# Review of a minibinder against a PD-(D/E)XK nuclease family protein

The surface covered by this binder is a patch of helices edged by loops on a PD-(D/E)XK nuclease family protein from a Vulcanimicrobiota bacterium, a member of a fold family best known for enzymes that cut DNA. The binder is an 88-residue helical minibinder. Every structure and every effect on binding described here came from a prediction model, not from a laboratory test.

Target sequence: MKDLIVSPSSFGFLYEECPACYYNTVHGLLRRPQTPFPSIFTQIDRAMKQHFSGPGWHSVSGERRRFKVIAHDGWVRSSPIPVRGHDLTLTIRGTFDSVLRFEDGHHALCDWKTAPVKVDLLPKYSRQLHAYTFALGHPAIDQIQRLDELGLGVFEPAAFDSSAGSPASLTGGLTWLPMDRDDLAFARFIQAVGQLLALPAAPPPAPTCGFCAYRAA

Starting binder sequence: MSEDNKKFLKDFKFESDEFQSKIEEIKKSGNSNLKEKLEEVLKEKKKLEKKANKYAPSLDDDEFIELFLMLWKLEDAVADLKREARKK

Here is the predicted structure of the unmutated complex.
């Protein structure tokens, strides 16, 4: 039984960008260069998590319940997912962003984003959050929790103030965008991923894949 | 959908529901032997998984997805019991 490790972050991006690159990356036949991630997003994420580690309940716009962050940056590893018609399993492995506990006791998987607040963010991260939710429901991770809700927590910077000289401040809204849970759609998606990865050779690259076009030149 | 496949899925759903009910009873019992009960439950889960794996080749795409979602629920129920066992 062959087992392939799949990353939730790849489901929303690399998988859609180019099926050939995705296939080859998962099979260990390709390593694309890492695109630099702007350090400011890492700094904002770190500052947010330092704040959420403090005592007390926190608020977010668009949600009446206050919350606490009860886990962040945690490893998940799913049980093996069988691929129909093949001697192949997929194991989801990665690091989730945050698990929130709301005042009513509900637990939510949360991905923090620094971006303009737009509902079109939700589809981009649906596969990723569902993959983490599936993996969190499995025994491979000791502190796995069943999740009730999914969503994005979006910090949108809006105001900069240097009137005090030092320190300057950056303020913005923090908005909760709830995401509909659709386990059936995820189950269909993960089978499609498995069928792709079960091919004896990489599929044709996407016509729009700049990486494949550059390498062929 | 074949009638044999419909019967298998219906029977498997019944077994899955019974398995989940057993886990709920174990959680309610306050049994100090949760680790031993967990081992028994894991063996039962493996038997259900083997039965599902043997039948899966007969299923079409939608039937296979239905079976997978039931297996997912079994995993969830076991994870809940593991969490209870760690409290003790």
């Amino acid at each position: 039984m062959k087992d392939l490790i799949v990353s939730p972050s790849s489901f929303g991006f690399l998988y859609e960008e180019c099926p050939a690159c995705y296939y080859n990356t998962v099979h260990g036949l390709l390593r694309r260069p890492q695109t630099p991630f702007p350090s400011i997003f890492t700094q904002i994420d770190r500052a947010m998590k330092q704040h959420f580690s403090g005592p007390g309940w926190h608020s977010v716009s668009g949600e009446r319940r206050r919350f606490k962050v009860i886990a962040h940056d945690g490893w998940v590893r799913s049980s093996p997912i069988p691929v129909r018609g093949h001697d192949l399993t997929l194991t989801i492995r990665g690091t989730f962003d945050s698990v929130l506990r709301f005042e009513d006791g509900h637990h939510a998987l949360c991905d923090w984003k620094t971006a303009p607040v737009k509902v079109d963010l939700l589809p981009k991260y649906s596969r990723q959050l569902h993959a983490y939710t599936f993996a969190l429901g499995h025994p491979a991770i000791d502190q796995i929790q069943r999740l009730d809700e999914l969503g994005l927590g979006v910090f949108e910077p809006a105001a900069f103030d240097s009137s005090a000289g030092s320190p300057a401040s950056l303020t913005g809204g923090l908005t909760w965008l709830p995401m509909d849970r659709d386990d059936l759609a995820f189950a269909r998606f993960i089978q499609a991923v498995g069928q792709l990865l079960a091919l004896p050779a990489a599929p044709p690259p996407a016509p729009t894949c700049g990486f494949c076009a550059y390498r062929a030149a | 959908m074949s009638e044999d496949n419909k019967k298998f899925l219906k029977d498997f759903k019944f077994e899955s529901d019974e398995f989940q009910s057993k886990i709920e009873e174990i959680k309610k019992s306050g049994n100090s032997n949760l680790k031993e009960k967990l081992e028994e439950v894991l063996k039962e889960k493996k038997k259900l998984e083997k039965k599902a794996n043997k039948y899966a080749p007969s299923l079409d795409d939608d039937e296979f997805i239905e079976l997978f979602l039931m297996l997912w629920k079994l995993e969830d129920a076991v994870a809940d019991l593991k969490r209870e066992a760690r409290k003790k």

The target's patch has an apolar floor, formed by Phe134, Leu184, Phe186 and Ala187 with Pro82 at its edge. Charged residues surround it: Arg84, Arg146, Arg181 and Arg188 are positive, Asp142 and Asp183 negative. The binder meets this patch mostly through its third helix. In the starting model, binder residues Phe64, Ile65, Phe68, Leu69 and Trp72 lay over the floor and its rim, Asp61 paired with the target's Arg84, and Asp76 and Arg86 sat near the far loops. Each round below was built on the running best at that point.

## Round 1: D4W + D60N + I65L

As a result of D4W + D60N + I65L, predicted affinity toward the target was neither gained nor lost, and the starting design remained the running best. Position 4, in the binder's first helix, had no steady partner as Asp. As Trp it reached the target's Val83, Arg84, Gly85 and His86, with a side-chain hydrogen bond to the backbone of His86. Asn60, in the loop before helix 3, stayed as loosely placed near Arg84 as Asp60 had been. Leu65 kept the contact with Arg188 and added Ala187. Leu and Ile are similar in size and equally apolar, which probably explains why that exchange was tolerated. The new Trp contacts brought no visible benefit.

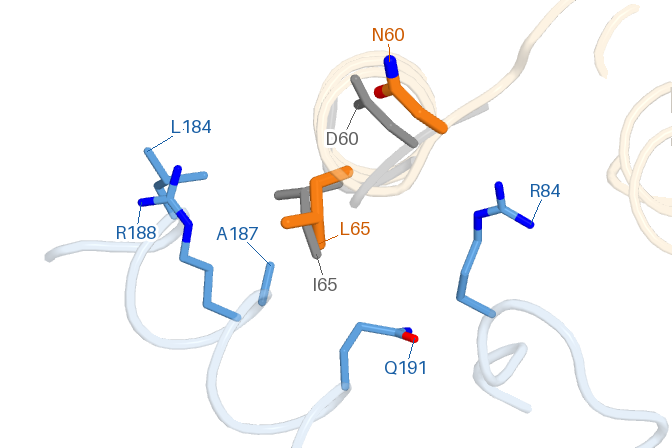
Binder mutations I65L and D60N beside the target's Arg84, Ala187 and Arg188, with the old side chains in gray, the new ones in orange and the target in blue. Dashes in these pictures mark polar contacts in a single prediction; the discussion ignores those that don't recur across predictions.

## Round 2: F64L + A79N + R86A

Engineered into the running best, the F64L + A79N + R86A mutations were predicted to loosen binding to the target by a large margin, so they were dropped. Phe64 had rested against the target's Pro82, Arg84 and Gln191, Ala79 had sat close to Gly137, and the side chain of Arg86 had hydrogen-bonded to the backbone of Asp142. With all three changed, the model could not place the binder reliably. Leu is apolar like Phe but lacks the flat aromatic ring, and Ala86 cannot make Arg's polar contact. Either loss may have contributed, and the round does not separate them.

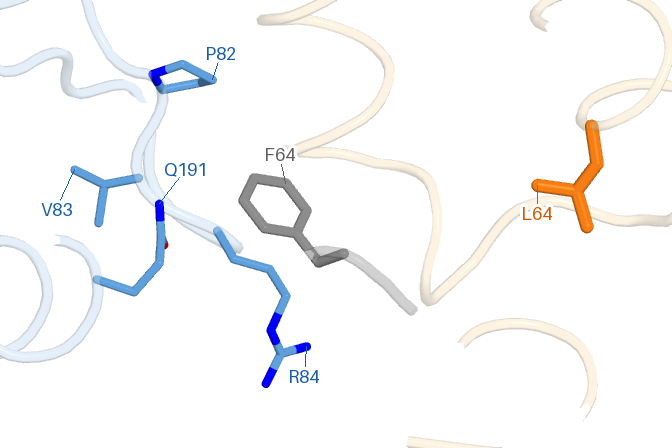
Binder mutation F64L, laid onto the earlier design's pose, near the target's Pro82, Arg84 and Gln191.

## Round 3: L59M + R83E

In the L59M + R83E variant, recognition of the target was predicted to be much poorer, and the running best stood. Leu59, in the loop before helix 3, had used its backbone to hydrogen-bond with the target's Arg84. Arg83, near the end of helix 3, had only skimmed Ile144, Gln145 and Arg146. No dependable placement survived the pair of changes. R83E reverses a charge, yet a negative residue near the target's Arg146 is not an obvious clash, so the contacts do not explain the size of the loss.

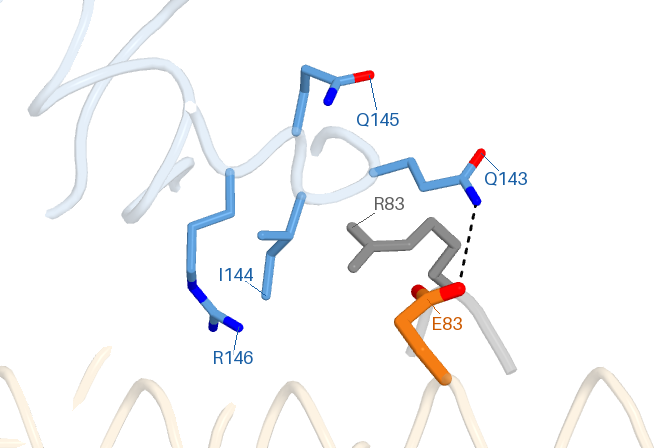
Binder mutation R83E near the target's Ile144, Gln145 and Arg146.

## Round 4: D60Y + I65V + K82Y

As a result of D60Y + I65V + K82Y, predicted affinity toward the target was lost by a wide margin, and the starting design was kept. Asp60 had lain loosely beside the target's Arg84, Ile65 had rested on Arg188, and Lys82 had touched nothing steadily. The variant gave no trustworthy arrangement at the interface. Tyr is far bulkier than Asp, so position 60 may have lacked room for it. Val65 is also a little smaller than Ile, and the separate effects cannot be told apart.

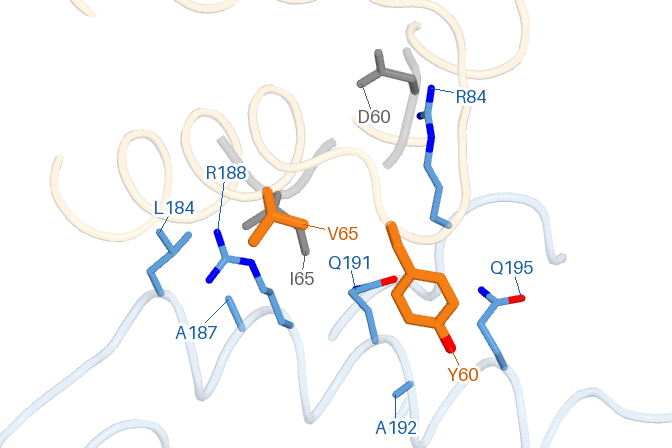
Binder mutations I65V and D60Y near the target's Arg84, Ala187 and Arg188.

## Round 5: E75Q + A79G + D80L

Engineered into the running best, the E75Q + A79G + D80L mutations were predicted to tighten binding to the target by a large margin, and this variant became the running best. All three positions lie on the later half of helix 3. Glu75 had rested on the target's His138; Gln75 kept that contact and added a side-chain hydrogen bond to the backbone of Gly137. Asp80 had only grazed Arg146, whereas Leu80 settled against it. Gly79 made only light contact with Ile144 and Arg146. Elsewhere, Asp76 now paired with Arg181 while lying uncomfortably near Asp183, and Arg83 hydrogen-bonded to His107. Leu80 probably helped by resting on the carbon-rich part of Arg146, but the three changes were not tested apart.

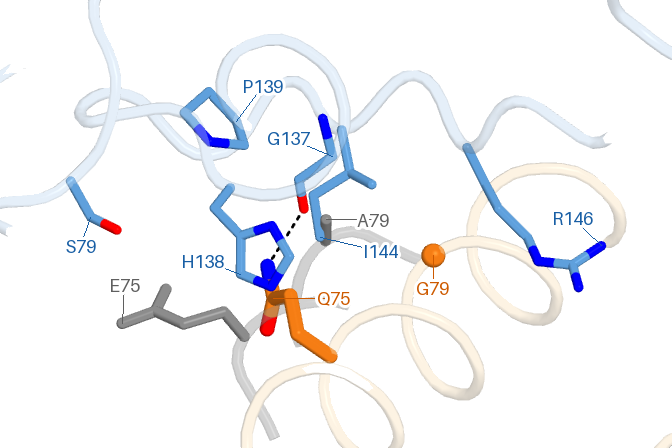
Binder mutations E75Q and A79G near the target's Gly137, His138, Ile144 and Arg146.

## Round 6: D76R + R83K + E84D

In the D76R + R83K + E84D variant, recognition of the target was predicted to be much poorer, so the round 5 design was retained. Asp76 had paired with the target's Arg181 but sat close to the like-charged Asp183. Arg83 had touched His107, the backbone of Arg146 and Asp148, while Glu84 had no steady partner. The model lost its hold on the binder's position. Arg76 would face repulsion from Arg181 but attraction to Asp183, so charge alone does not settle the matter, and the contacts leave the loss unexplained.

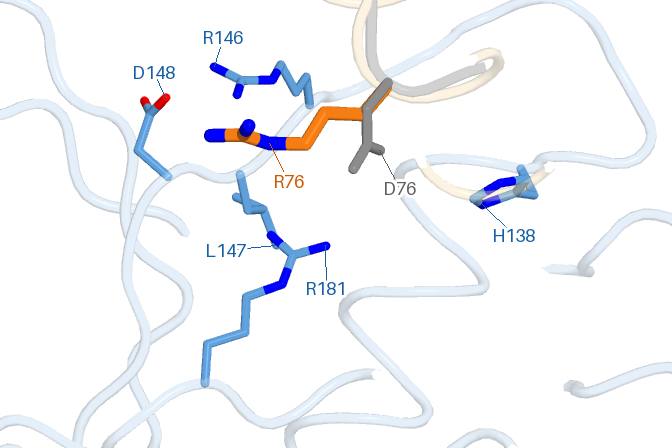
Binder mutation D76R, laid onto the earlier design's pose, near the target's Arg181, His138 and Arg146.

## Round 7: D4W + F68L + D76R

As a result of D4W + F68L + D76R, predicted affinity toward the target was plainly gained, and the variant became the running best. Trp4 again covered the target's Val83 to His86. Phe68 had touched Ile81, Phe134 and Ala187, while the smaller Leu68 met only Pro82. Arg76 exchanged the pairing with Arg181 for one with Asp183, and also rested on Gly137 and His138.

The whole binder shifted in the model. Ile65 and Trp72 both gained Ala187, and Trp72 gained a backbone hydrogen bond to His138 but left Asp183 and Phe186. Phe64 let go of Pro82. Removing the repulsion between Asp76 and Asp183 may have helped, though Arg76 now lay near Arg181, and the shift makes it impossible to credit one mutation.

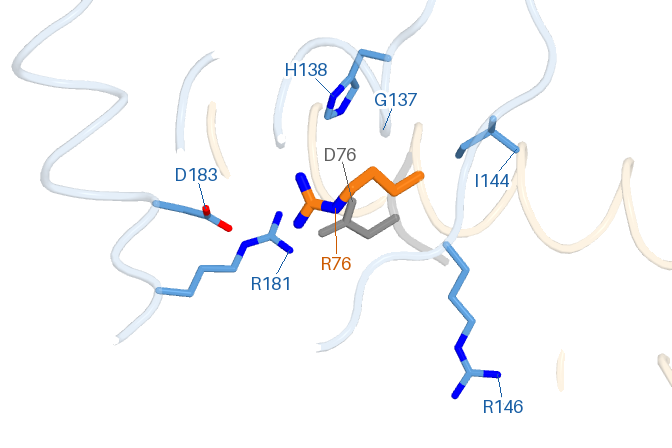
Binder mutation D76R near the target's Asp183, Arg181, Gly137 and His138.

## Round 8: D61N + I65L + R83S

Engineered into the running best, the D61N + I65L + R83S mutations were predicted to preserve binding to the target, with no clear change, and the round 7 design stayed in place. Asp61 had paired with the target's Arg84; the uncharged Asn61 only brushed it. Leu65 kept Ala187 and added Arg188. Arg83 had rested on Ile144 and hydrogen-bonded to its backbone, while the short Ser83 barely reached it. Arg76 also lost its pairing with Asp183. The retained apolar contact at position 65 may have cushioned these losses, but the contacts alone would have suggested a weaker result.

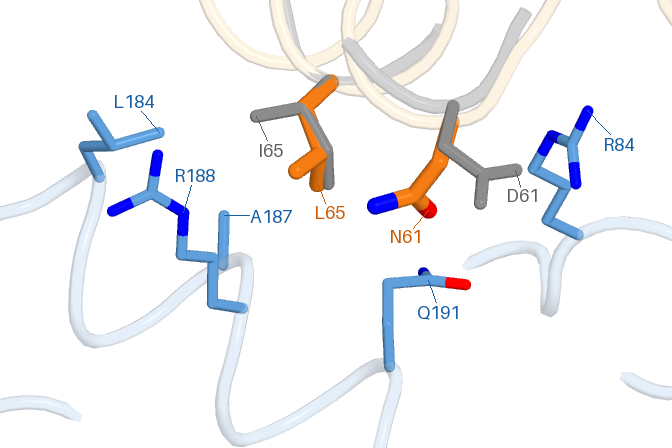
Binder mutations I65L and D61N near the target's Arg84, Ala187 and Arg188.

## Round 9: L59Q + F64I + L69I

In the L59Q + F64I + L69I variant, recognition of the target was predicted to be much poorer, and nothing was carried forward. Leu59 had held Arg84 through its backbone, Phe64 had covered Arg84 and Gln191, and Leu69 had lain against Asp183, Leu184 and Ala187. The modelled interface became unreliable. Ile64 stays apolar but gives up the broad aromatic face, a likely contributor. Leu69 to Ile changes shape more than chemistry, and its share is unknown.

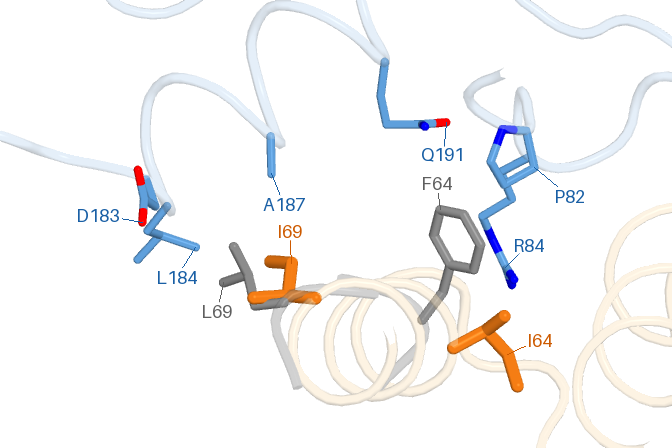
Binder mutations L69I and F64I, laid onto the earlier design's pose, near the target's Arg84, Asp183, Leu184 and Gln191.

## Round 10: F64L + R76K + L80K

As a result of F64L + R76K + L80K, predicted affinity toward the target was lost by a large margin, and the running best was unchanged. Phe64 had covered the target's Arg84 and Gln191, Arg76 had paired with Asp183, and Leu80 had rested on Ile144 and Arg146. None of these contacts could be modelled dependably afterward. Lys80 would place a positive charge next to the positive Arg146, a plausible penalty, but the aromatic ring at 64 was removed in the same step.

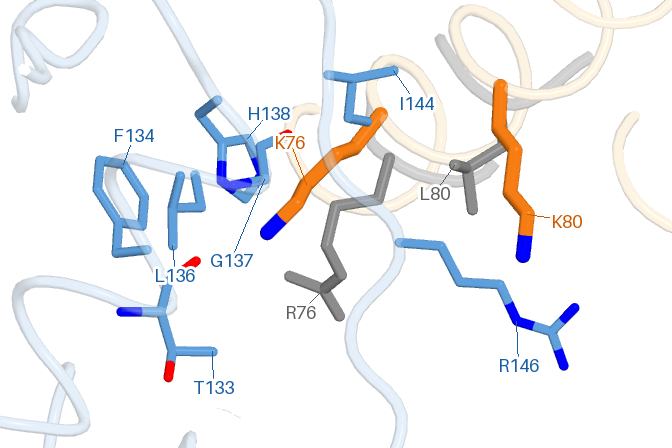
Binder mutations R76K and L80K, laid onto the earlier design's pose, near the target's Gly137, His138, Ile144 and Arg146.

## Round 11: F8Y + R76E + R83K

Engineered into the running best, the F8Y + R76E + R83K mutations were predicted to preserve binding to the target, with no gain to justify replacing the round 7 design. Phe8, in helix 1, had merely grazed Pro82; Tyr8 rested on Arg84, and its side chain hydrogen-bonded to the backbones of Val83 and Gly85. Trp4 gave up some of its own contacts nearby. Glu76 lost the pairing with Asp183 and touched its neighbors only lightly, while Lys83 kept both of Arg83's contacts with Ile144. Position 76 lies near both Arg181 and Asp183, so either charge may find one favorable and one unfavorable neighbor.

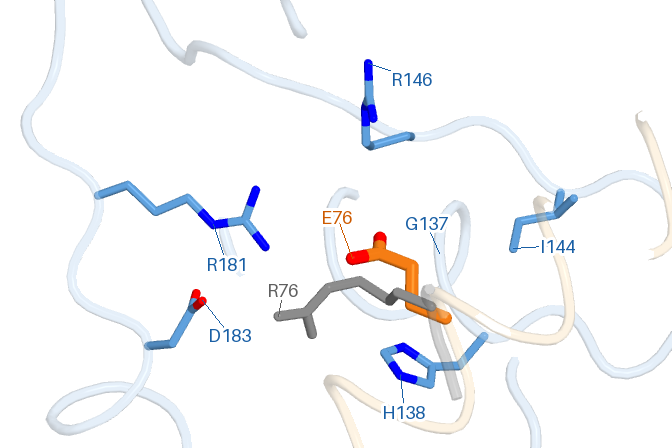
Binder mutation R76E near the target's Arg181, Asp183, Gly137 and His138.

## Round 12: L59M + R76E + R83K

In the L59M + R76E + R83K variant, recognition of the target was predicted to be intact, about level with the running best, which was kept. Met59 retained the hydrogen bond to the target's Arg84, as might be expected when the backbone makes it and the new side chain is also apolar. Glu76 left Gly137, His138 and Asp183 and rested on the oppositely charged Arg146. Lys83 held on to Ile144 and added Gln143.

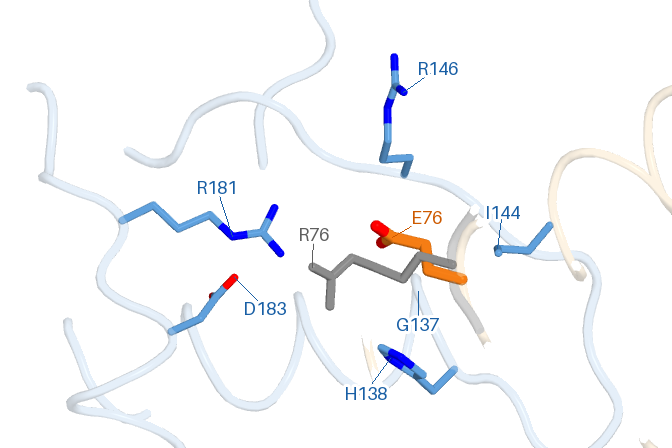
Binder mutation R76E near the target's Arg146, Arg181 and Asp183.

## Round 13: F64L + Q75H + R76K

As a result of F64L + Q75H + R76K, predicted affinity toward the target was lost by a large margin, and the variant was set aside. Phe64 had covered Arg84 and Gln191, Gln75 had rested on His138, and Arg76 had touched Gly137 and His138 while pairing with Asp183. The model again failed to settle on an interface. Lys76 keeps Arg's positive charge, so a change of charge there cannot be the cause. The missing ring at position 64 is a likelier contributor, though His75 was not isolated either.

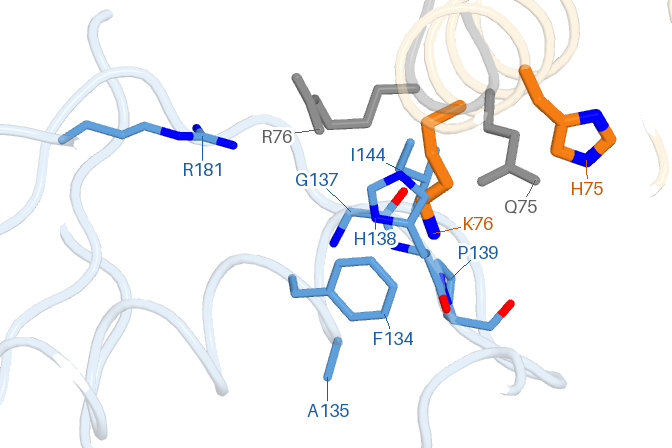
Binder mutations R76K and Q75H, laid onto the earlier design's pose, near the target's Gly137, His138 and Arg181.

## Round 14: W4Q + L59E + R76M

Engineered into the running best, the W4Q + L59E + R76M mutations were predicted to loosen binding to the target by a large margin, leaving the round 7 design in place. Here the model still offered a pose, but a shifted one. Gln4 lost every contact Trp4 had made. Glu59 no longer hydrogen-bonded to Arg84 and only skimmed it. Met76 kept Gly137 and His138 and added Arg146, but, being uncharged, could not pair with Asp183. Pro57 gained Gly85 and Leu68 gained Gln191. The contacts show what disappeared, not which loss mattered most.

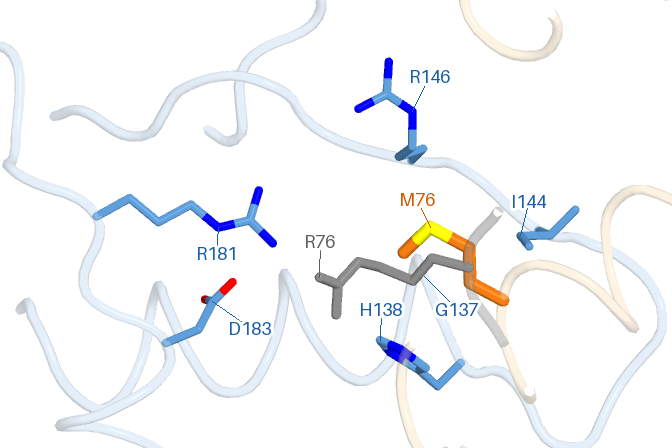
Binder mutation R76M near the target's Gly137, His138, Arg146 and Asp183.

## Round 15: W4D + L69V

In the W4D + L69V variant, recognition of the target was predicted to be plainly better, and it became the running best. Asp4, the original residue, gave up all of Trp4's contacts with the target's Val83 to His86, so those contacts were evidently not essential in the model. Val69 kept Asp183 and Leu184 but released Ala187, while Trp72 regained Phe186. The smaller Val may have given Trp72 more room, but the two mutations arrived together.

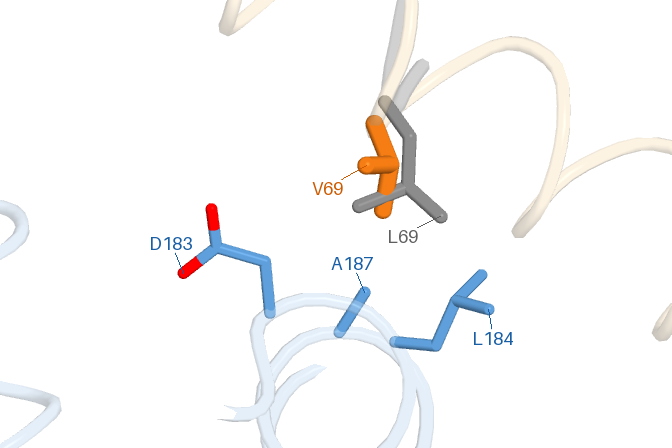
Binder mutation L69V near the target's Asp183, Leu184 and Ala187.

## Round 16: F64E + W72Y + G79M

As a result of F64E + W72Y + G79M, predicted affinity toward the target was lost by a large margin, and the round 15 design was kept. Phe64 had covered Arg84 and Gln191; Trp72 had spanned Phe134, His138, Phe186 and Ala187; Gly79 had lightly touched Ile144. The variant had no dependable placement. Tyr72 is smaller and more polar than Trp, which may suit this apolar floor less well, but the large changes at 64 and 79 cloud the reading.

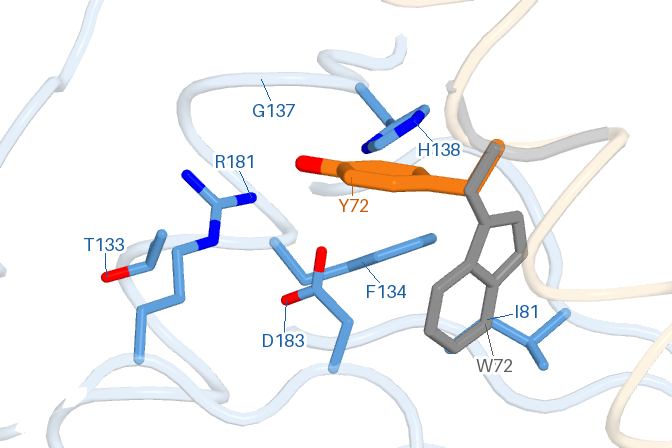
Binder mutation W72Y, laid onto the earlier design's pose, near the target's Phe134, His138 and Asp183.

## Round 17: D60Y + I65R + R86E

Engineered into the running best, the D60Y + I65R + R86E mutations were predicted to loosen binding to the target by a large margin, and they were not carried forward. Asp60 had hydrogen-bonded to Arg84 through its backbone, Ile65 had rested on Ala187 and Arg188, and Arg86 had paired with Asp142. The interface could no longer be modelled with any assurance. Arg65 would sit beside the target's Arg188 and Glu86 beside its Asp142, so repulsion between like charges is a reasonable inference at both places.

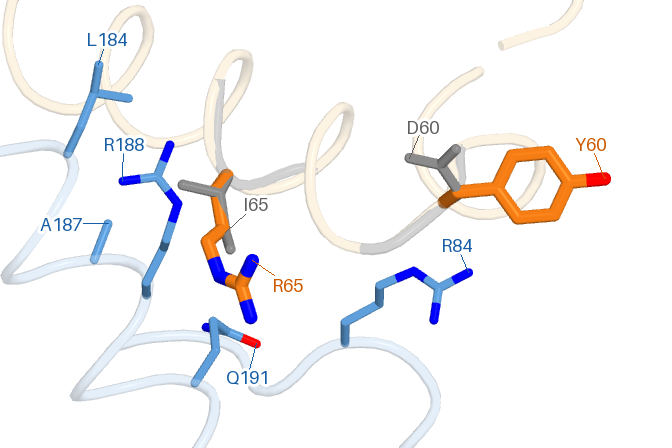
Binder mutations I65R and D60Y, laid onto the earlier design's pose, near the target's Arg84, Ala187 and Arg188.

## Round 18: K27L + K37Q + D60N

In the K27L + K37Q + D60N variant, recognition of the target was predicted to be intact, with no clear advantage, so the running best did not change. Positions 27 and 37, in helices 1 and 2, touched nothing on the target before or after, which fits the flat result. Asn60 lost the backbone hydrogen bond to Arg84 and only skimmed it. Arg86 exchanged its pairing with Asp142 for contact with Gln143, while Gln75 and Arg76 gained His138 and Ile144 respectively.

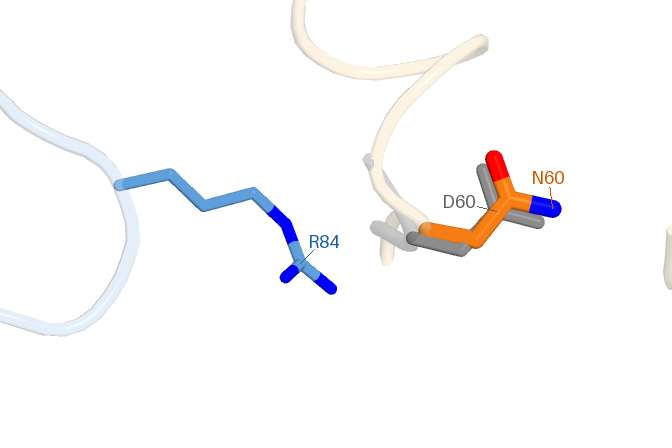
Binder mutation D60N near the target's Arg84.

## The best design

The best design overall was the round 15 variant, predicted to bind far better than the start. It differs from the starting binder by F68L, L69V, E75Q, D76R, A79G and D80L.

Final binder sequence: MSEDNKKFLKDFKFESDEFQSKIEEIKKSGNSNLKEKLEEVLKEKKKLEKKANKYAPSLDDDEFIELLVMLWKLQRAVGLLKREARKK

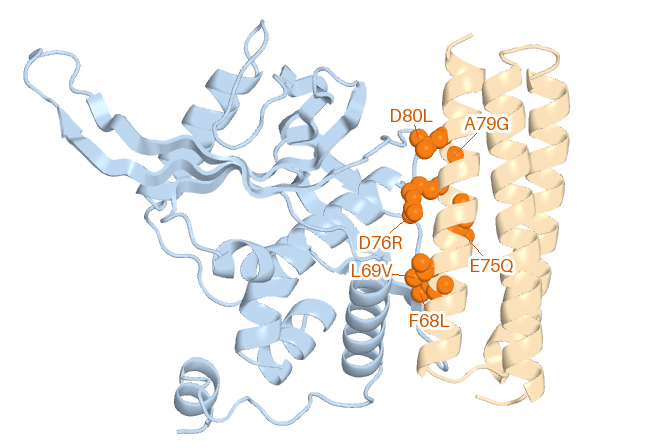
The whole final complex, with the target in pale blue, the binder in pale orange and the side chains that differ from the start as orange spheres.

## What this target wants from a binder

The predictions favor a third helix that lays apolar side chains over the target's floor and places charges carefully around its rim. Phe64 looks most worth keeping: Leu, Ile and Glu there all appeared in rounds with large predicted losses, though never alone. Trp72 spans the floor, and its one replacement, Tyr, also came in a losing combination. Position 65 wants an apolar residue: Ile or Leu held up, while Val and Arg appeared only in losing sets. Leu68 and Val69 arrived with gains, which suggests that moderate size suffices there.

Around Arg84, an apolar residue at 59 seems safest. Met kept the backbone hydrogen bond in one round, although it also appeared in a losing one. Position 60 accepted Asn twice, whereas Tyr accompanied two large losses. Asp61 pairs with Arg84, but Asn was tolerated once.

Farther along, Gln75, Gly79 and Leu80 came together in a large predicted gain, and Lys80 beside Arg146 is best avoided. Position 76 is harder to read, lying between Arg181 and Asp183: Arg is in the best design, Glu held level twice, and Lys and Met appeared only in losing sets. At 83, Arg is a sound default, with Lys or Ser tolerated in some combinations. Arg86 suits Asp142, and both Ala and Glu there came with large losses. Extra contacts from Trp4 are not worth pursuing for their own sake, since the predictions improved in a round that removed them.